Mutations in a minibinder against a bacterial ribosomal subunit interface protein

The target is a ribosomal subunit interface protein from bacteria.

Target sequence: MDIRIQSLKFDADTKLITFIEKKLAKLPKYYDEIRSIEVNLSLLPDFENKKVQFKIFIPGNDLVVERHSSRFEDAVIDCISVLKDLLVKVKEKKREI

Starting binder sequence: NDESEEERERRRHRLYKELTRAVRQMDREGPDEALLYRIIGAASELHNHGHMSKRDGKAIVALVHAGRYREVLALIREARRRNQ

This is the structural model for those sequences.
């Protein structure tokens, strides 16, 4: 599983990168066929402006989740919560036919 | 809580000073993207440390976008006073 973390027009600190990587390492427990994950970090021109987007690349079923908050870590946690639910649904649909 | 009361007050003072300076600079020099993100950043840090409400942070940024800098400065003073 390949992970790419990008920050638009700023440098994300090492502690944030490590935090994200640790959270992502747990996702294969929910769905074991994830090919790659793209994480996009950006700043909005508004209050609570830390935006996080996850793109999860699965054969035949790419997922995109994004959230924003006053802290990147909080937005990451929110995204992970949604992703867990979405991955369970993808697994359930794969078992149906 | 690991932070002393003195450390908390020093950070509160510094962040309110940084916020005020950025708004005053924008008032003097006109709209600027770097100043906008400095204002957002300082307000966000104040909120994250419990020194500014979410409502006040949102209002400050909205007034900055409207170019109403004197009202922003008044709101910052009111927010600072309300935050114990």
């Amino acid at each position: 599983m390949d992970i790419r973390i990008q920050s638009l027009k700023f440098d994300a600190d090492t502690k944030l990168i490590t935090f994200i990587e640790k959270k992502l390492a747990k996702l294969p427990k929910y769905y074991d066929e994830i090919r790659s994950i793209e994480v996009n970090l950006s700043l909005l021109p508004d209050f609570e402006n830390k935006k996080v987007q996850f793109k999860i690349f699965i054969p035949g079923n790419d997922l995109v989740v994004e959230r924003h908050s006053s802290r990147f870590e909080d937005a990451v946690i929110d995204c992970i919560s949604v992703l867990k639910d979405l991955l369970v649904k993808v697994k359930e649909k794969k078992r149906e036919i | 809580n690991d932070e002393s009361e003195e450390e908390r007050e020093r950070r509160r003072h510094r962040l309110y000073k940084e916020l005020t300076r950025a708004v005053r600079q924008m008032d003097r020099e006109g709209p600027d993207e770097a100043l906008l993100y400095r204002i957002i950043g300082a307000a966000s840090e104040l909120h994250n440390h419990g020194h500014m409400s979410k409502r006040d942070g949102k209002a400050i940024v909205a007034l900055v976008h409207a170019g109403r800098y004197r009202e922003v400065l008044a709101l910052i003073r009111e927010a600072r006073r309300r935050n114990q």

All structures and outcomes described here are computed predictions, not laboratory measurements.

(1) The mutant carries His47→Tyr in helix 2 and Asn83→His in helix 4, and predicted binding is stronger. Binder His47 rests against target Phe47; the tyrosine keeps that contact and also reaches target Ser70. Position 83 makes no lasting contact, so the larger aromatic side chain is the likelier cause, although it is not tested alone. Both mutations enter the parent sequence, the best design so far.

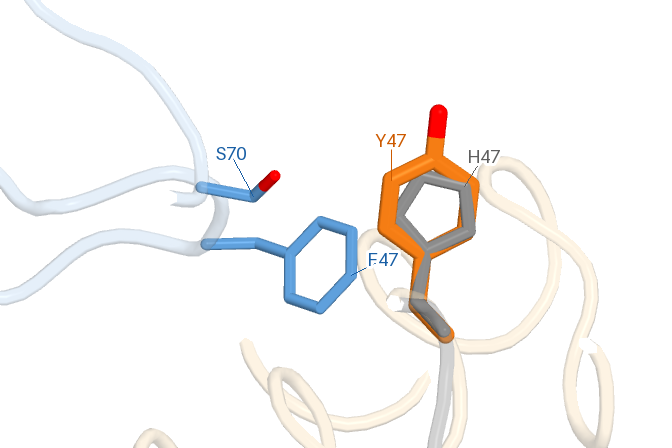
His47→Tyr beside target Phe47 and Ser70, with the old side chain in gray, the new one in orange and target residues in blue. Each close-up shows one of several predicted models, with close polar atoms joined by dashes; some don't hold up in repeat predictions, and the text doesn't count them.

(2) Ile40→Arg in helix 2 and Lys54→Asn in helix 3 have a strongly negative predicted effect. In the parent sequence, Ile40 lies against target Pro45, Asp46 and Asn49, and Lys54 forms a salt bridge with target Glu48. The mutant cannot be placed reliably on the target, so crowding by arginine and loss of the charge pair are only possible explanations. Neither mutation is kept.

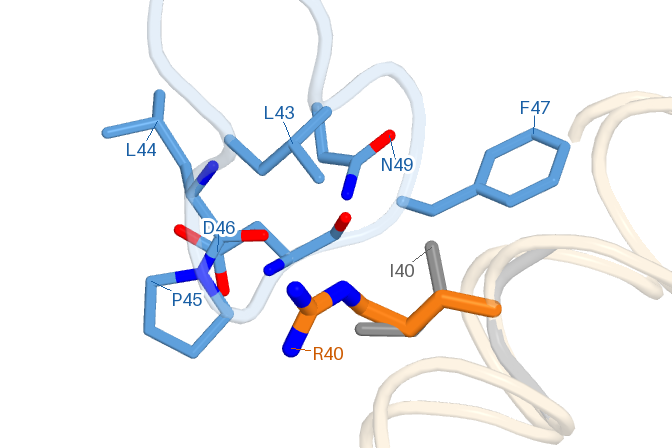
Ile40→Arg, overlaid on the parent pose, with target Leu43 through Phe47 and Asn49.

(3) With Ile40→Val and Lys54→Ala, predicted affinity is lower. Valine meets the same target residues as isoleucine, whereas alanine gives up the salt bridge to target Glu48 and only grazes target Phe47. That loss may outweigh a new hydrogen bond from binder Ser44 to target Asn49 and a new salt bridge from binder Glu45 to target Lys50. The parent sequence stands.

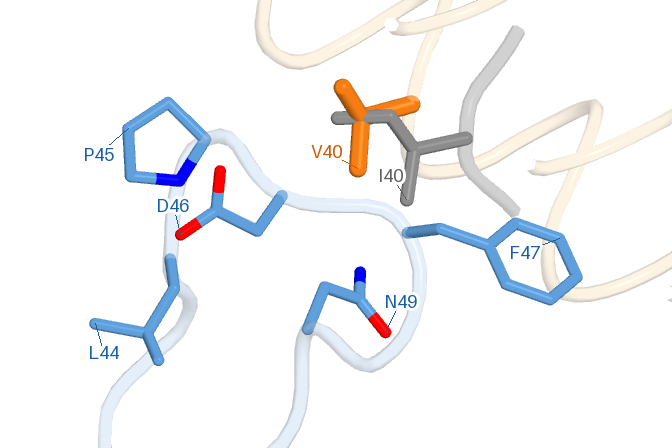
Ile40→Val with target Leu44 through Phe47 and Asn49.

(4) Pairing Tyr37→Arg with Ile40→Val, both in helix 2, makes predicted binding much weaker. Binder Tyr37 covers target Leu43, Leu44 and Pro45, a nonpolar patch that probably suits a ring better than a charged group. No dependable bound structure emerges to confirm this, and the mutant is discarded.

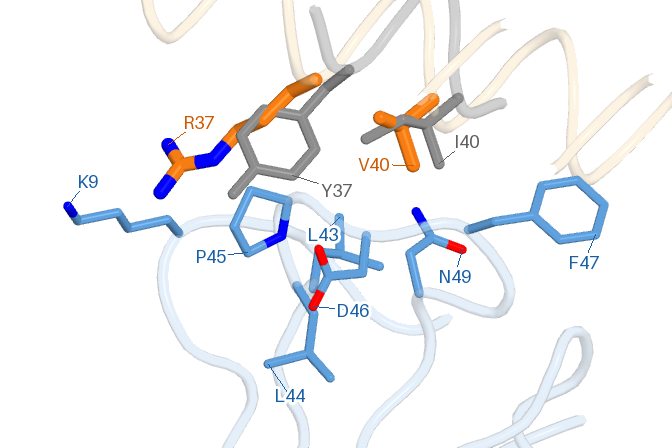
Tyr37→Arg and Ile40→Val with target Lys9, Leu43 through Phe47 and Asn49.

(5) The helix 2 mutations Leu36→Gln and Asn48→Asp give much lower predicted affinity. In the parent sequence, Leu36 touches target Pro45, while Asn48 hydrogen bonds to target Ser70 and Arg71. Glutamine makes a nonpolar contact polar, and the aspartate side chain cannot donate a hydrogen bond. Either could matter, but the mutant's placement is uncertain. Both are dropped.

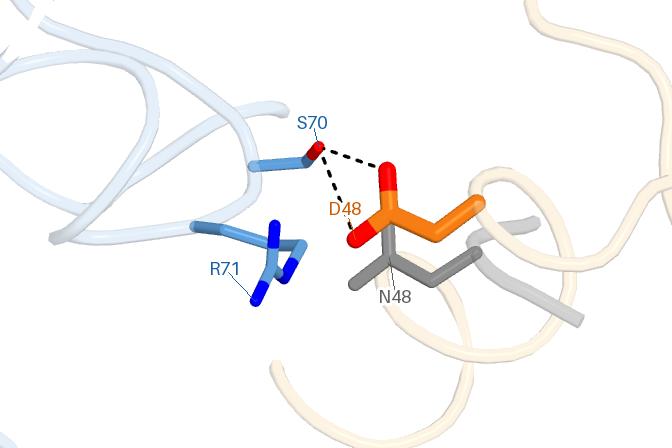
Asn48→Asp with target Ser70 and Arg71.

(6) For Ile40→Val with Tyr47→Asn, the predicted effect is strongly negative. The new contacts cannot be assigned with confidence, but a short amide is unlikely to replace the binder ring that spans target Phe47 and Ser70. Valine may also contribute. The parent sequence is unchanged.

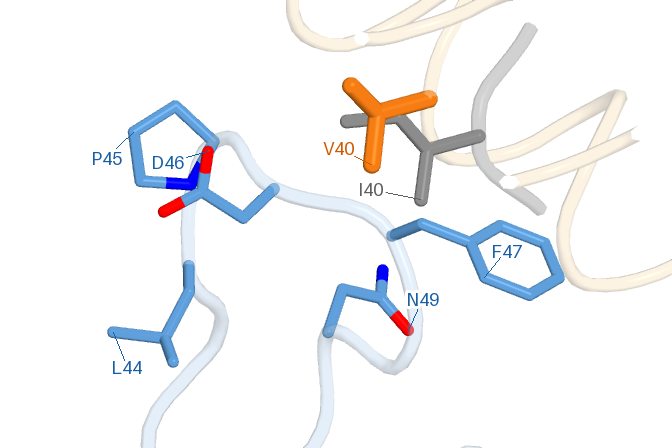
Ile40→Val near target Leu44 through Phe47 and Asn49.

(7) Asn48→Ser and the helix 3 mutation Gly57→Arg leave predicted binding far weaker, with no well-defined complex. Serine may be too short to reproduce the hydrogen bonds to target Ser70, and arginine adds bulk where binder Gly57 just brushes target Phe47. Neither is retained.

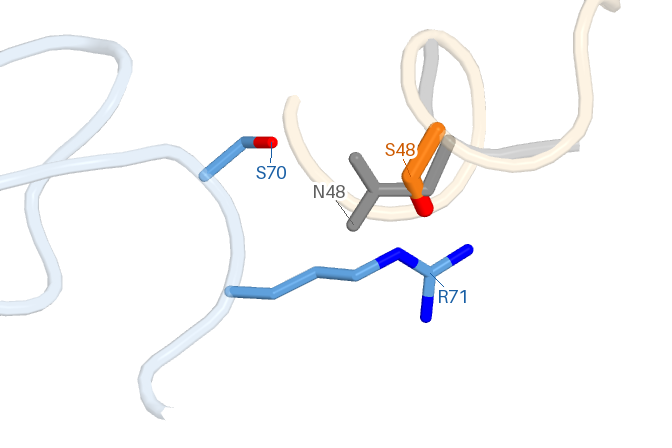
Asn48→Ser, overlaid on the parent pose, with target Ser70 and Arg71.

(8) The mutant with Tyr37→Asn and Asn48→His has much lower predicted affinity. It replaces both the ring over target Leu43 through Pro45 and the amide bonded to target Ser70. Disturbing these separate contacts could explain why no reliable binding mode is found. The mutant is set aside.

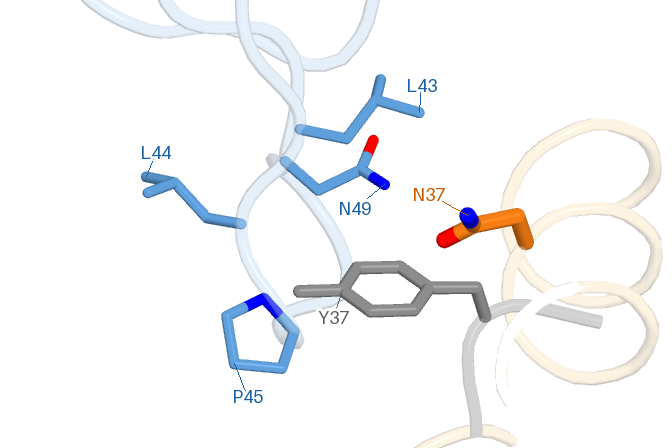
Tyr37→Asn with target Leu43, Leu44, Pro45 and Asn49.

(9) Ser44→Gln in helix 2 and His65→Phe in helix 3 have a large negative predicted effect and are not kept. Binder Ser44 sits lightly against target Phe47 through Lys50, where glutamine may not fit. Binder His65 hydrogen bonds to the backbone of target Pro45, which a phenyl ring cannot do. The modelled complex is too uncertain to distinguish these explanations.

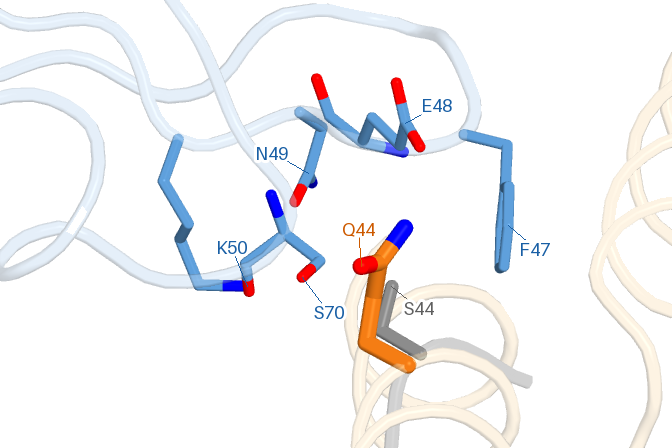
Ser44→Gln with target Phe47 through Lys50 and Ser70.

(10) With Ile40→Gly and the loop mutation Met52→Ala, predicted affinity is higher. Glycine gives up the packing of isoleucine and only skims target Asp46, Phe47 and Asn49, and binder Lys54 stops packing against target Glu48 while keeping the salt bridge. However, binder Ser44 gains hydrogen bonds to the backbones of target Glu48 and Asn49 and to the Asn49 side chain. Removing the side chain at position 40 may let this target loop settle against helix 2, although an indirect effect of position 52, which has no stable target contact, cannot be excluded. Both mutations join the parent sequence.

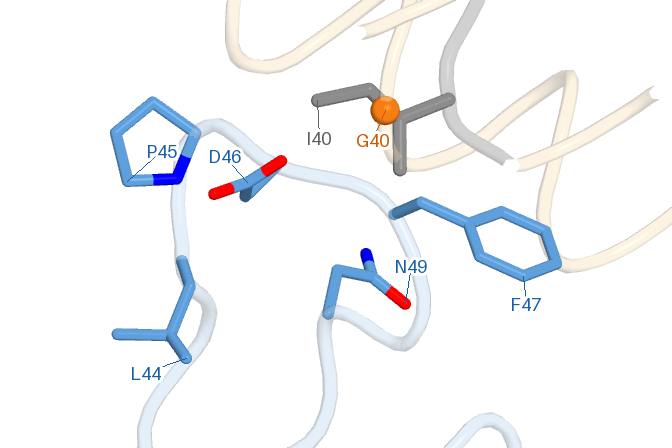
Ile40→Gly with target Leu44 through Phe47 and Asn49.

(11) Tyr37→Val and Lys54→Tyr leave predicted binding essentially unchanged. Valine holds target Leu43 and Pro45 but loses Leu44, and Tyr54 replaces the salt bridge to target Glu48 with packing and a hydrogen bond. Binder Glu33 now meets target Pro45, while binder Ser44 reaches target Ser70 and loses its bond to the side chain of target Asn49. These exchanges appear to balance, and the parent sequence is retained.

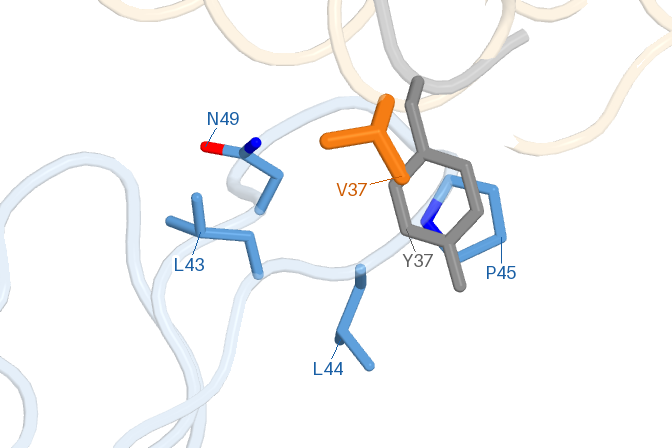
Tyr37→Val with target Leu43, Leu44, Pro45 and Asn49.

(12) Combining Tyr37→Gln with Lys58→Glu in helix 3 gives far weaker predicted binding and no trustworthy placement. Glutamine is probably a poor match for the nonpolar target patch at Leu43 through Pro45. Binder Lys58 lies along target Phe47, and a glutamate there may be repelled by the flanking Asp46 and Glu48. Neither mutation is carried forward.

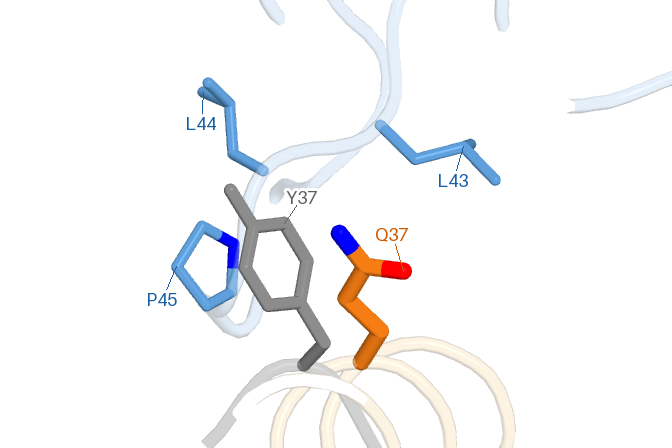
Tyr37→Gln with target Leu43, Leu44 and Pro45.

(13) For Asn1→Ser at the binder's amino terminus and Ala79→Thr in helix 4, the predicted effect is positive. Neither position engages the target consistently, before or after, so the contacts do not explain the gain. This mutant becomes the parent sequence.

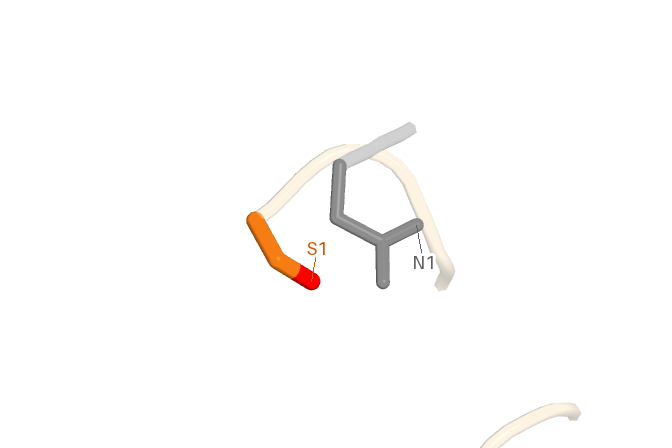
Asn1→Ser, with the earlier binder overlaid on the new pose and no target residue near enough to draw.

(14) Arg38→Ala in helix 2 and Arg82→Ala in helix 4 have a roughly neutral predicted effect. This fits the absence of persistent target contacts for either the arginines or the alanines. The mutations are not adopted.

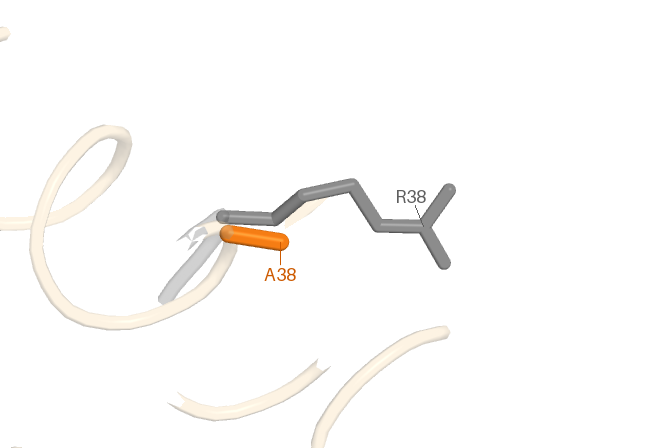
Arg38→Ala, with no target residue near enough to draw.

(15) With Asn48→Gln and Lys54→Glu, predicted affinity is much lower. Glutamine still bonds to the backbone of target Ser70 but no longer to its side chain, and Glu54 brings a like charge close to target Glu48. Binder Leu36 also loses target Pro45, binder Glu45 loses its salt bridge to target Lys50, and binder Ser44 trades its bond to target Glu48 for bonds to target Lys50 and Ser70. A new salt bridge from binder Lys58 to target Glu48 apparently does not compensate. The parent sequence stands.

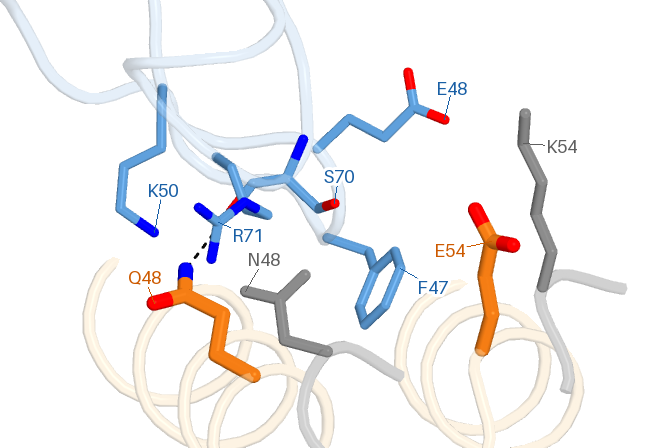
Asn48→Gln and Lys54→Glu with target Phe47, Glu48, Lys50, Ser70 and Arg71.

(16) Leu36→Phe and Tyr47→Ser make predicted binding much weaker. Despite its size, phenylalanine makes only glancing contact with target Pro45 and Asp46, and serine keeps target Phe47 but falls short of Ser70. Binder Asn48 loses its bond to the side chain of target Ser70, and binder Lys54 its salt bridge to target Glu48. Although binder Ser44 gains contact with target Phe47, the disturbance seems to spread beyond the mutated sites. Both mutations are dropped.

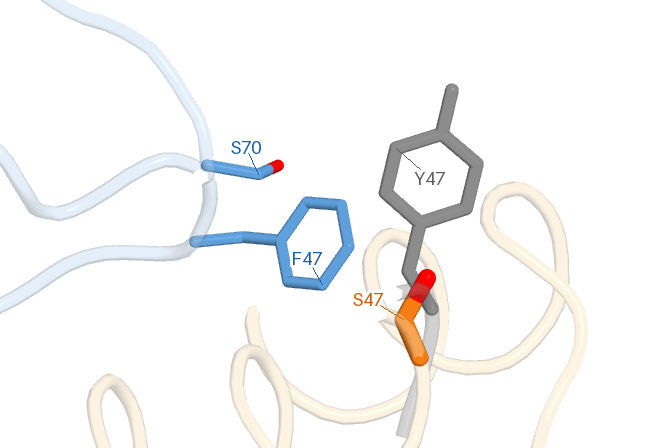
Tyr47→Ser with target Phe47 and Ser70.

The best design overall is mutant 13, which carries Asn1→Ser, Ile40→Gly, His47→Tyr, Met52→Ala, Ala79→Thr and Asn83→His. Its predicted binding is much stronger than that of the starting binder, and its interface is modelled with confidence.

Final binder sequence: SDESEEERERRRHRLYKELTRAVRQMDREGPDEALLYRIGGAASELYNHGHASKRDGKAIVALVHAGRYREVLALIRETRRRHQ

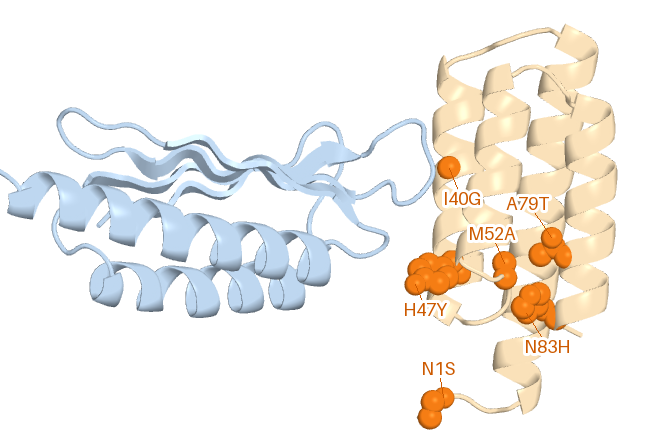
The final complex, with the target in pale blue, the binder in pale orange and side chains that differ from the start as orange spheres.

The predictions favor a binder whose helices 2 and 3 hold target Leu43 through Lys50 and reach target Ser70 and Arg71. Binder Ala43, Tyr47, Lys54, Lys58 and Val61 surround target Phe47 with aromatic and aliphatic surface. Binder Leu36 and Tyr37 cover the nonpolar target patch ending at Pro45, with valine tolerated at position 37 alongside Tyr54. Small residues are favored beside the target loop, namely binder Gly40 and a Ser44 that bonds to the target backbone. The other preferred polar pairs are binder Asn48 with target Ser70, binder His65 with the backbone of target Pro45, binder Glu45 with target Lys50, and a cation or long hydrogen bond donor at binder position 54 with target Glu48.

The predictions disfavor mutants that replace binder Asn48, Leu36 or His65, shorten Tyr47, put arginine or an amide at position 37, add bulk at 40, 44 or 57, or place an acid at 54 or 58. Because every mutant carries a pair of mutations, these preferences for individual positions remain inferences.